Scientist: The surface this nanobody covers is a largely helical, hydrophobic patch with some charged residues, on an XRE family transcriptional regulator from Selenomonadaceae.

The target sequence is: MSINIHLLRSCMTYNSLTEEDVRKAIGMDKATFSTRMKDGDFTISQIHKMMRYIPLALEDVCSIFFSDDWGEYK

The starting nanobody is: QVQLQESGGGLVQAGGSLRLSCVASGRSISDDLMVWFRQAPGKERKFVAAIFGELEFYAESVKGRFTISRDNAKNTVHLQMNSLKPEDTAVYYCHSRDLRTREDYWGKGTQVTVSS

Predicted starting complex, target first:
């Protein structure tokens, strides 16, 4: 499934996490991770693994994974 | 397509507890963003709590008092409500967001009334 990679990358930077940190945390090889960071087509299992490692607020979850207008929840 | 049915609402005295359930049918909700909202009479619907994967989120007004949980074996989400206050009085709605399709579904709601 396709997620907002730009926002995901911004969350990594905000939390002082490198892409290598995240790649290792979810157990993905370098070539596959590089491709996923371009196409956003992570599996659900991979998304859950990233969420365990990257500190995300509900706003981030909605924006990154659901392409959501978070305003409906405020 | 998902259908959501809430239960567990009722009348309770201030300081009491209730446990809400939201049973899903049609497909598994284990990968969904599951949310509890509430709506008091004459007020806007407000966020209460959400669960996605292992992450739990709470409105500030309910932190420490309410706990959201998921039982994937029963395709059910729960809201444990402790230390209830009259201001918690509302219709409580279960809401799901499908991670794959991004479609959303709503339950019909369950009334919670907290007397002083």
């Amino acid at each position: 499934m396709s997620i907002n990679i730009h926002l995901l990358r911004s969350c990594m930077t905000y939390n002082s996490l490198t892409e290598e940190d995240v790649r290792k945390a979810i157990g993905m090889d370098k070539a596959t991770f590089s491709t996923r960071m371009k196409d956003g087509d992570f599996t659900i299992s991979q998304i859950h693994k990233m969420m365990r490692y990257i500190p995300l607020a509900l706003e981030d979850v909605c924006s990154i994974f659901f392409s959501d207008d978070w305003g409906e929840y405020k | 397509q998902v259908q959501l049915q809430e239960s567990g609402g009722g009348l309770v005295q201030a300081g009491g507890s209730l446990r809400l359930s939201c049973v899903a049918s049609g497909r598994s909700i284990s990968d969904d963003l599951m949310v509890w909202f509430r709506q008091a009479p004459g007020k806007e619907r407000k966020f209460v709590a959400a669960i996605f994967g292992e992450l739990e989120f709470y409105a500030e007004s309910v932190k420490g008092r309410f706990t959201i949980s998921r039982d994937n074996a029963k395709n059910t989400v729960h809201l444990q409500m402790n230390s209830l206050k009259p201001e918690d009085t509302a219709v409580y709605y279960c809401h799901s967001r499908d991670l794959r399709t991004r479609e959303d579904y709503w339950g019909k709601g369950t009334q919670v009334t907290v007397s002083s």

How do they fit together?

Colleague: The binder's CDR2 lies against target Ile47, Met51 and Leu58, while CDR3 covers target Phe65, Phe66 and the N-terminus. The framework reaches target Leu58 and Tyr73. Numbering runs sequentially along each chain, not by an antibody scheme. All the structures and binding outcomes we discuss are computed, and none is measured.

Scientist: What happens on mutating binder Glu103 to Ala, in CDR3?

Colleague: Glu103 has no lasting contact with the target, and predicted affinity stays about level. Alanine makes none either, so this side chain probably contributes little. The starting design remains the current lead, the one on which new mutations are made.

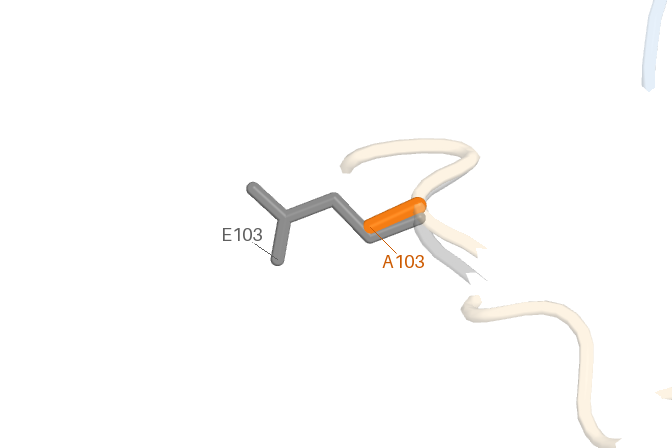
Binder Glu103 to Ala, with the old side chain gray and the new one orange; target residues, blue in close-ups, are too distant to appear here. These views use one predicted model apiece and draw its polar contacts as dashes; the text follows the consensus of the predictions, so the two can differ.

Scientist: And binder Leu99 to Phe, in the same loop?

Colleague: Leu99 rests against target Met1, Ile44, Phe65 and Phe66. Predicted affinity rises, making this the current lead. The ring leaves Met1, keeps the others and reaches target Ile3 and Ile47, while binder Phe52 picks up target Ile44. In this setting, the larger side chain seems to fill the hydrophobic patch more fully.

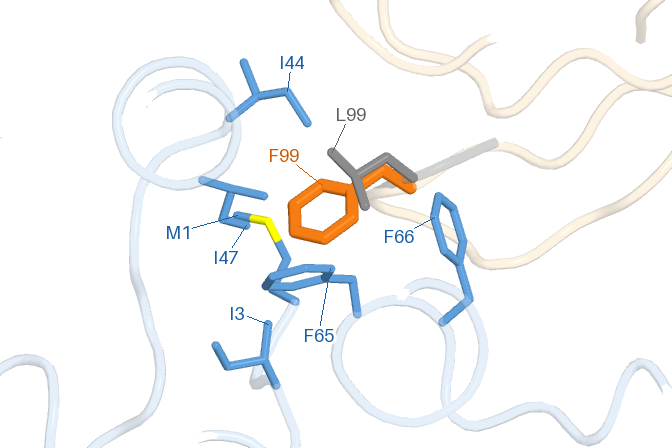
Binder Leu99 to Phe, among target Met1, Ile3, Ile44, Ile47, Phe65 and Phe66.

Scientist: What about binder Phe52 to Leu, in CDR2?

Colleague: Phe52 touches target Ile44, Ile47, Met51, Val61, Phe65 and Phe66. The design comes out far behind in the prediction, so Phe52 stays. No reliable binding arrangement emerges, which leaves no new contacts to inspect. Perhaps, with these particular neighbors, the loop needs the ring's bulk to seat itself.

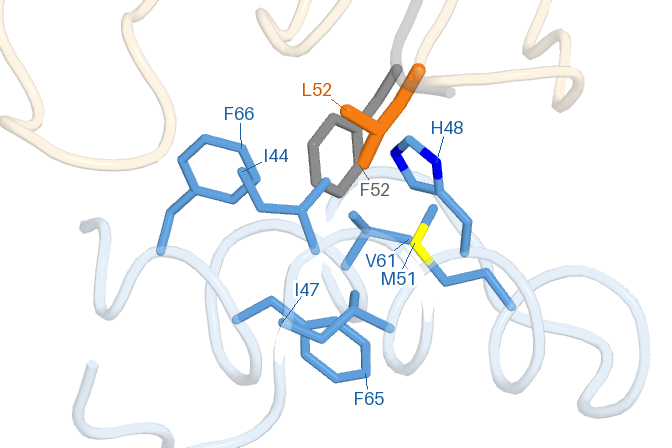
Binder Phe52 to Leu, with target residues including Ile47, Met51, Val61 and Phe66.

Scientist: How does binder Leu55 to Ile fare?

Colleague: This CDR2 leucine leans on target Met51. The modelled interface improves, and the design becomes the current lead. Isoleucine touches the same methionine, so the contacts don't explain the gain. Its branch sits nearer the backbone, which might help shape the loop.

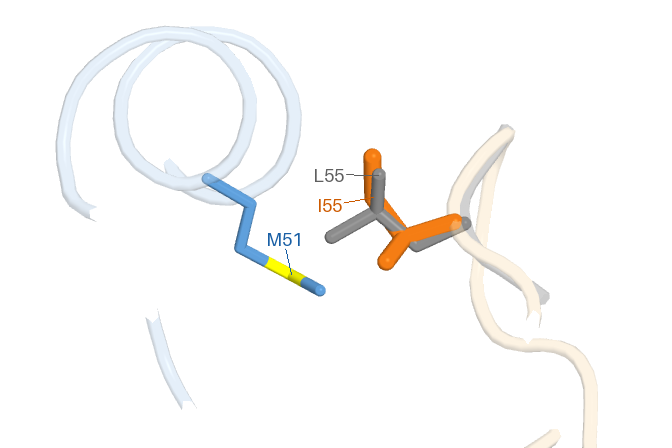
Binder Leu55 to Ile, beside target Met51.

Scientist: What does binder Gly53 to Phe do?

Colleague: Gly53, also in CDR2, only grazes target His48. The mutation is predicted to improve binding and joins the current lead. The ring lies against target Ile44, Ile47, His48 and Met51. Binder Glu54 gains a hydrogen bond to that histidine, while binder Phe52 lets go of Ile44. Glycine has no side chain, so the likely benefit is burying helix surface that it left uncovered.

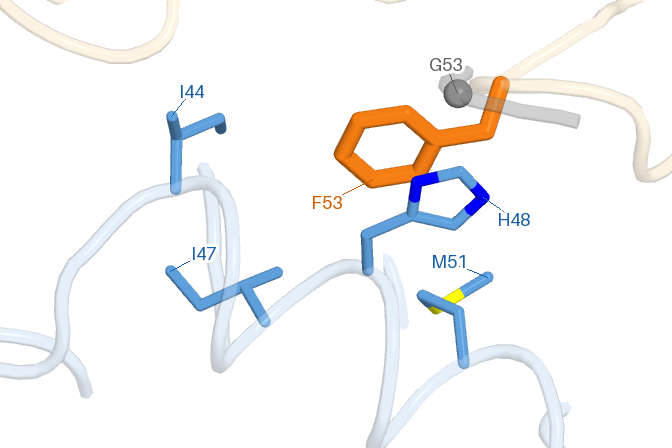
Binder Gly53 to Phe, with target Ile44, Ile47, His48 and Met51.

Scientist: And binder Phe53 to Ser, replacing the ring that lies along that helix?

Colleague: Predicted affinity falls, and Phe53 is kept. Serine touches target His48 and hydrogen-bonds to it, but binder Glu54 loses its own bond there. Binder Phe52 regains target Ile44. A small polar group apparently cannot make up for the ring's hydrophobic coverage.

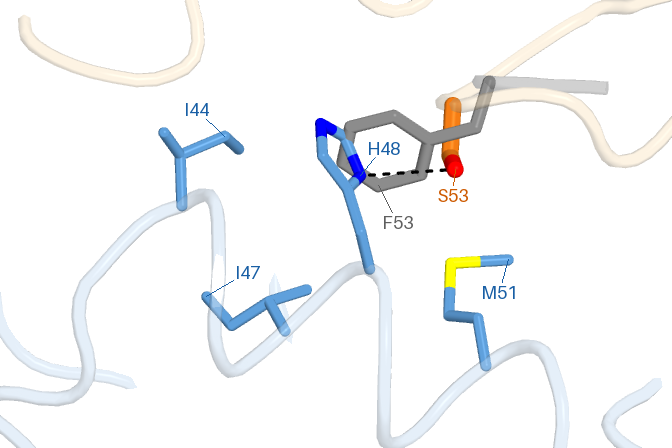
Binder Phe53 to Ser, with target Ile44, Ile47, His48 and Met51.

Scientist: In CDR3, what comes of binder Arg97 to Lys?

Colleague: Arg97 touches target Phe66 and hydrogen-bonds to target Ser67. The predicted effect is neutral, so arginine stays. Lysine keeps the Phe66 contact and settles against target Asp68 with a salt bridge. Either long, positive side chain seems to serve.

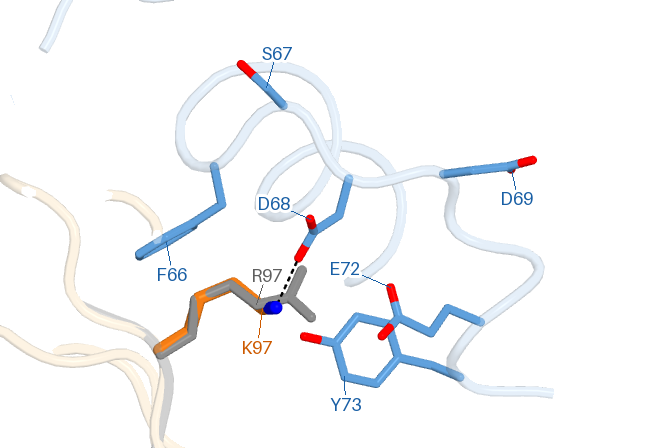
Binder Arg97 to Lys, near target residues including Phe66, Ser67, Asp68 and Glu72.

Scientist: What about binder Glu54 to Arg, in CDR2?

Colleague: Glu54 rests on target His48, hydrogen-bonds to it and forms a salt bridge with target Arg52. The modelled interface deteriorates sharply, and the mutation is dropped. The new arginine puts a positive charge beside Arg52, and binder Phe53 loses target Ile47. Attraction has probably turned into repulsion.

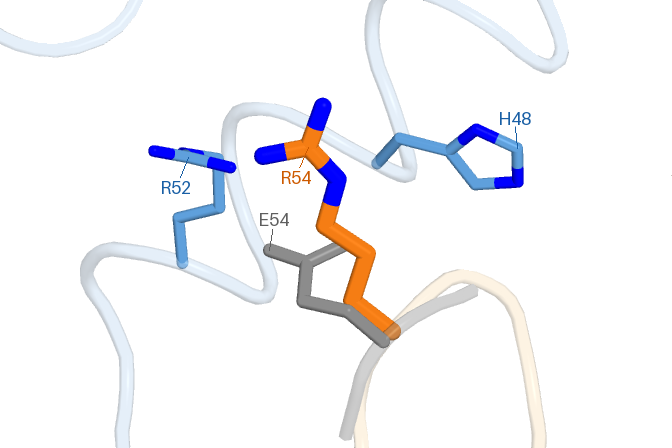
Binder Glu54 to Arg, beside target His48 and Arg52.

Scientist: How about binder Arg100 to Trp?

Colleague: This CDR3 arginine just brushes target Met1. The design ties with the current lead in the prediction and is not adopted. Tryptophan reaches target Ile44, but binder Phe53 and Phe99 already touch that residue, so there may be little left to bury.

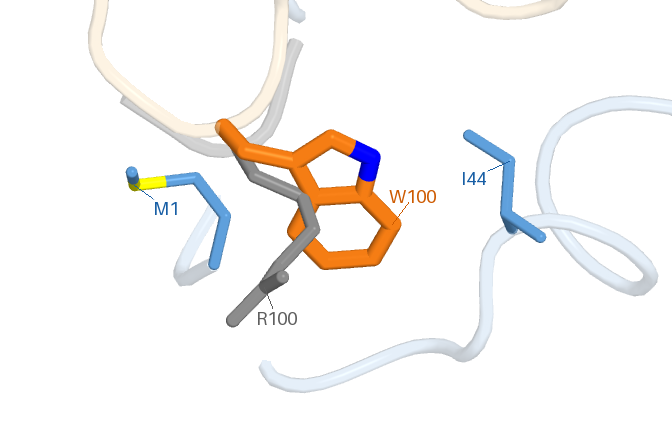
Binder Arg100 to Trp, with target Met1 and Ile44.

Scientist: And binder Asp31 to Phe, in CDR1?

Colleague: Asp31 sits against target Ile44. Predicted binding is essentially unchanged, and aspartate stays. Phenylalanine meets the same isoleucine and finds no further partner, which suggests that hydrophobic character alone earns little here.

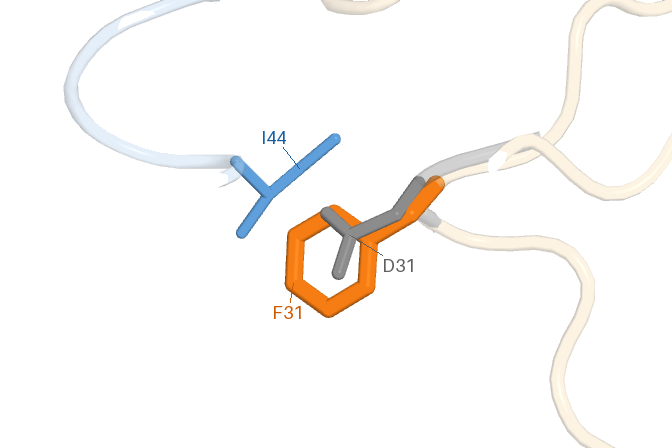
Binder Asp31 to Phe, beside target Ile44.

Scientist: What happens with binder Glu54 to Gln, where the glutamate engages target His48 and Arg52?

Colleague: Predicted affinity falls steeply, so Glu54 remains. Glutamine preserves the packing and hydrogen bond with His48 but lacks the salt bridge, and binder Phe52 and Phe53 both lose target Ile47. Glutamine is nearly the same shape as glutamate, so this result and the arginine one together point to the negative charge as the important feature.

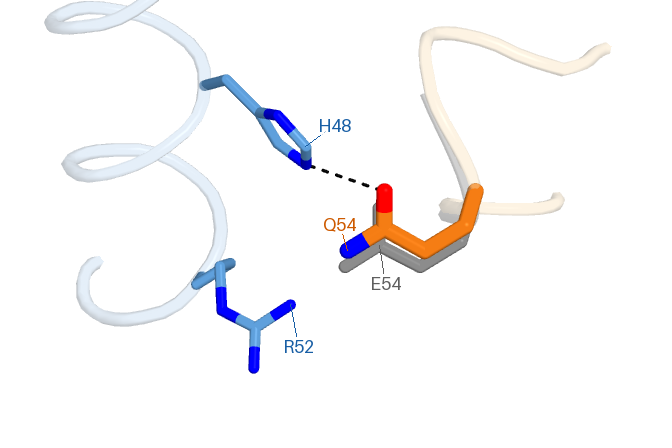
Binder Glu54 to Gln, beside target His48 and Arg52.

Scientist: What does binder Arg102 to Tyr do in CDR3?

Colleague: Arg102 lies against target Met1 and Phe66, and hydrogen-bonds to the target backbone at Ser2, Phe65 and Phe66. The predicted effect is negative, and arginine is retained. Tyrosine holds on to only the Ser2 bond and the Phe66 packing. Its hydroxyl probably cannot bridge separate stretches of backbone as arginine's broad guanidinium group can.

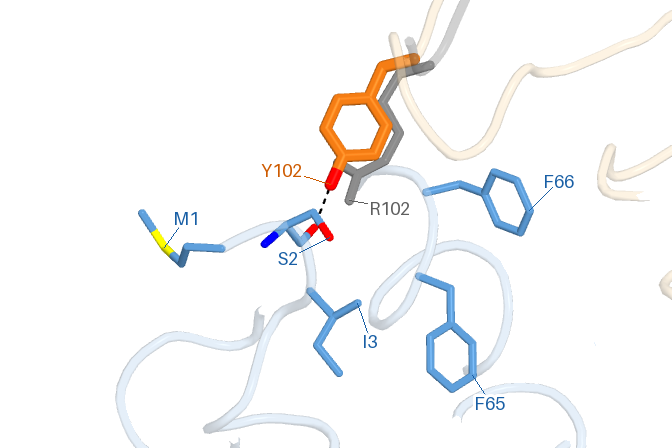
Binder Arg102 to Tyr, with target Met1, Ser2, Ile3, Phe65 and Phe66.

Scientist: What about binder Ile55 to Leu together with Asp98 to Glu?

Colleague: Ile55 touches target Met51, while Asp98, in CDR3, skims target Phe66. The pair is predicted to impair binding severely, and neither is kept. Leu55 contacts target His48, Met51 and Arg52, and Glu98 has no stable partner. Binder Phe52 gains target Ile44 but loses Ile47 and Val61, and binder Phe53 also loses Ile47. Disturbed CDR2 packing may be responsible, in keeping with the earlier preference for isoleucine, but this design cannot separate the two mutations.

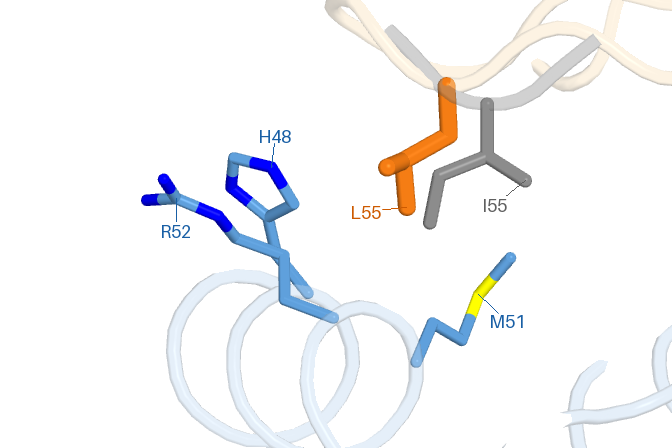
Binder Ile55 to Leu, with target His48, Met51 and Arg52.

Scientist: And binder Arg100 to Glu, where the arginine only just reaches target Met1?

Colleague: Predicted affinity holds steady, and the current lead stands. Glutamate makes the same glancing contact. With arginine, tryptophan and glutamate all faring alike, this position appears to care little about charge or shape.

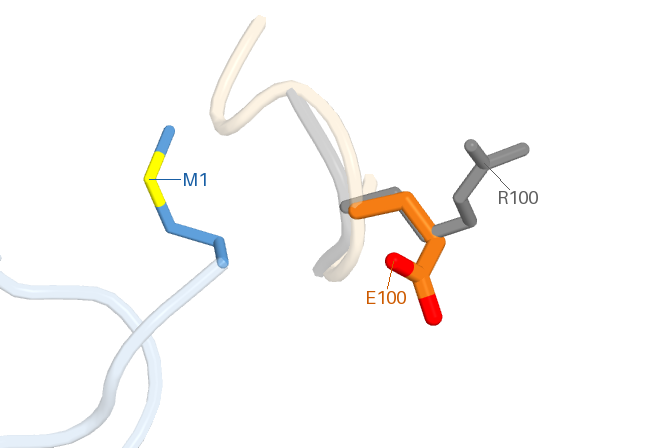
Binder Arg100 to Glu, near target Met1.

Scientist: How does binder Arg102 to Phe fare, given the arginine's packing and its bonds to the target backbone?

Colleague: It comes out behind in the prediction and is set aside. The ring touches target Met1, Phe66 and Ser67, and binder Arg97 picks up target Trp70, but the backbone hydrogen bonds are gone. Both aromatic replacements suggest that those bonds are worth more here than a ring's packing.

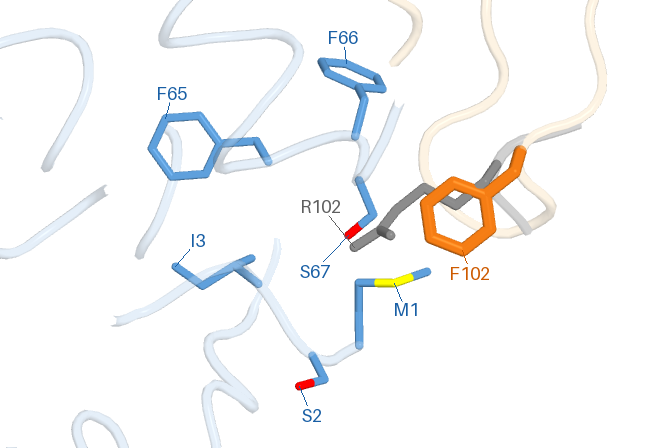
Binder Arg102 to Phe, with target Met1, Ser2, Ile3, Phe65, Phe66 and Ser67.

Scientist: What comes of binder Phe57 to Ile, in CDR2?

Colleague: Phe57 covers target Ala57 and Leu58. The predicted effect is strongly negative, so the ring stays. Isoleucine touches only Leu58. Elsewhere, binder Phe53 loses target Ile47 and Met51, and binder Phe99 loses target Ile3. The broad ring may help hold the whole binder at an angle that suits those other contacts.

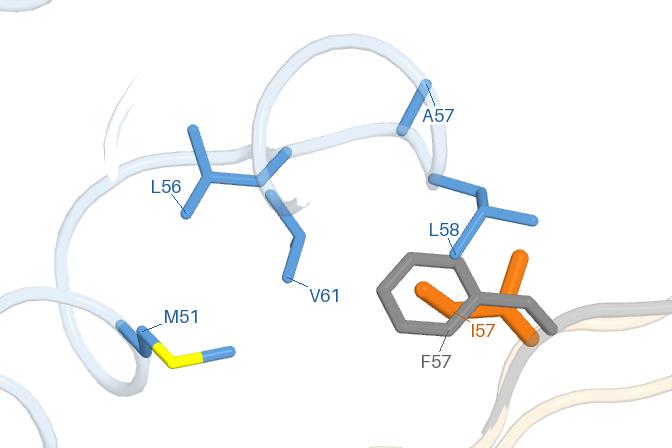
Binder Phe57 to Ile, with target Met51, Leu56, Ala57, Leu58 and Val61.

Scientist: What about binder Phe52 to Leu together with Phe99 to Leu?

Colleague: Phe52 now touches target Ile47, Met51, Val61 and Phe66, and Phe99 touches target Ile3, Ile44, Ile47, Phe65 and Phe66. The design comes out ahead in the prediction and becomes the current lead. Leu52 rests on target Met51 and Phe66, and Leu99 on target Met1, Ile44 and Phe66. Binder Arg100 gains target Ile44, while binder Arg102 loses target Met1.

Scientist: How does that square with the earlier Leu52 design?

Colleague: That binder had Gly53, Leu55 and Phe99. With Phe53 present, rings at 52, 53 and 99 all converge on target Ile47, and the leucines might relieve crowding. That is only an inference, since the contacts alone don't explain the gain and neither mutation can take sole credit. A substitution's predicted effect can depend heavily on its neighbors.

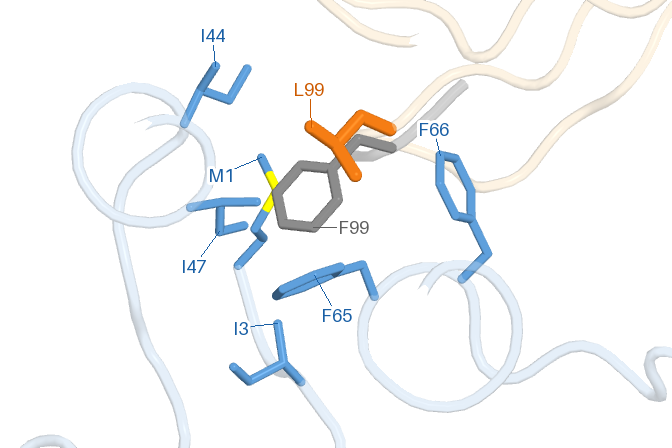
Binder Phe99 to Leu, among target Met1, Ile3, Ile44, Ile47, Phe65 and Phe66.

Scientist: What does binder Phe53 to Tyr do?

Colleague: Phe53 still spans target Ile44, Ile47, His48 and Met51. Predicted affinity falls a long way, and phenylalanine is kept. Tyrosine retains only His48. Binder Asp31 loses target Ile44, although binder Glu54 adds packing against target Arg52. The hydroxyl is probably hard to accommodate on this hydrophobic surface and displaces the ring.

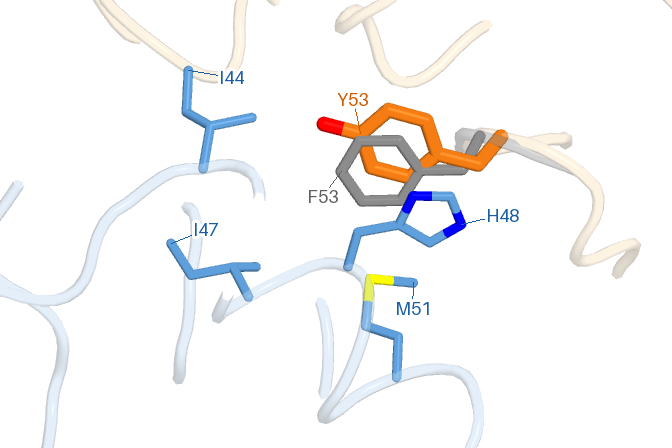
Binder Phe53 to Tyr, with target Ile44, Ile47, His48 and Met51.

Scientist: And binder Ala50 to Ile?

Colleague: Ala50, at the start of CDR2, sits against target Leu58. The modelled interface deteriorates greatly, so alanine stays. Isoleucine keeps Leu58 and adds target Tyr73, but binder Leu33 loses target Leu58 and binder Phe53 loses target Ile47. The extra bulk may wedge the surfaces apart.

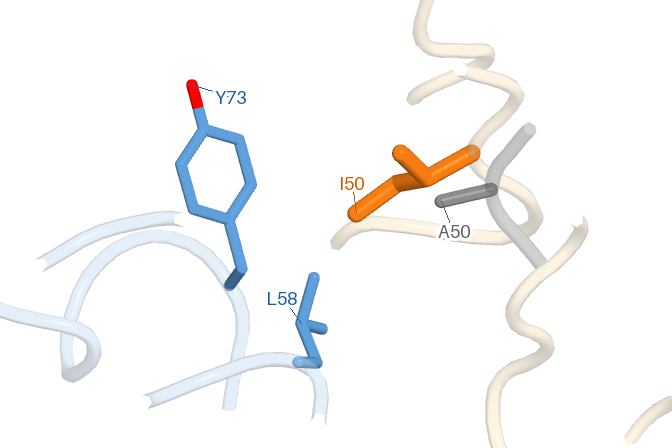
Binder Ala50 to Ile, with target Leu58 and Tyr73.

Scientist: Which design is best overall?

Colleague: The one from the paired mutations at 52 and 99, which is far ahead of the start in the prediction. It differs from the starting binder by Phe52 to Leu, Gly53 to Phe and Leu55 to Ile, with position 99 back at leucine. Its interface is modelled with confidence.

Its sequence is: QVQLQESGGGLVQAGGSLRLSCVASGRSISDDLMVWFRQAPGKERKFVAAILFEIEFYAESVKGRFTISRDNAKNTVHLQMNSLKPEDTAVYYCHSRDLRTREDYWGKGTQVTVSS

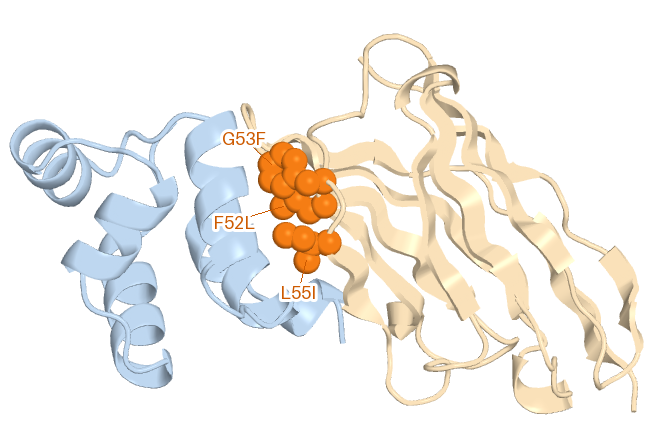
The whole final complex, with the target pale blue, the binder pale orange and the side chains that differ from the start as orange spheres.

Scientist: So what does this target want from a binder?

Colleague: The predictions favor a closely fitted hydrophobic CDR2 with a well-placed negative charge. That means binder Phe53 across target Ile44, Ile47, His48 and Met51, binder Ile55 on target Met51, and binder Phe57 over target Ala57 and Leu58. Binder Glu54 supplies the charge opposite target Arg52, and a small Ala50 suits the space by target Leu58. Binder positions 52 and 99 carry hydrophobic contacts around target Phe66, and once Phe53 and Ile55 are present, a pair of leucines is favored over a pair of rings.

In CDR3, the predictions favor Arg102 for bonding to the target backbone and accept arginine or lysine at 97. The mutations tried at binder positions 31, 100 and 103 make little predicted difference. What the predictions disfavor in the binder is a small or hydroxyl-bearing residue at 53, a neutral or positive one at 54, isoleucine at 50 or 57, an aromatic ring at 102, and shrinking 52 without regard to its neighbors.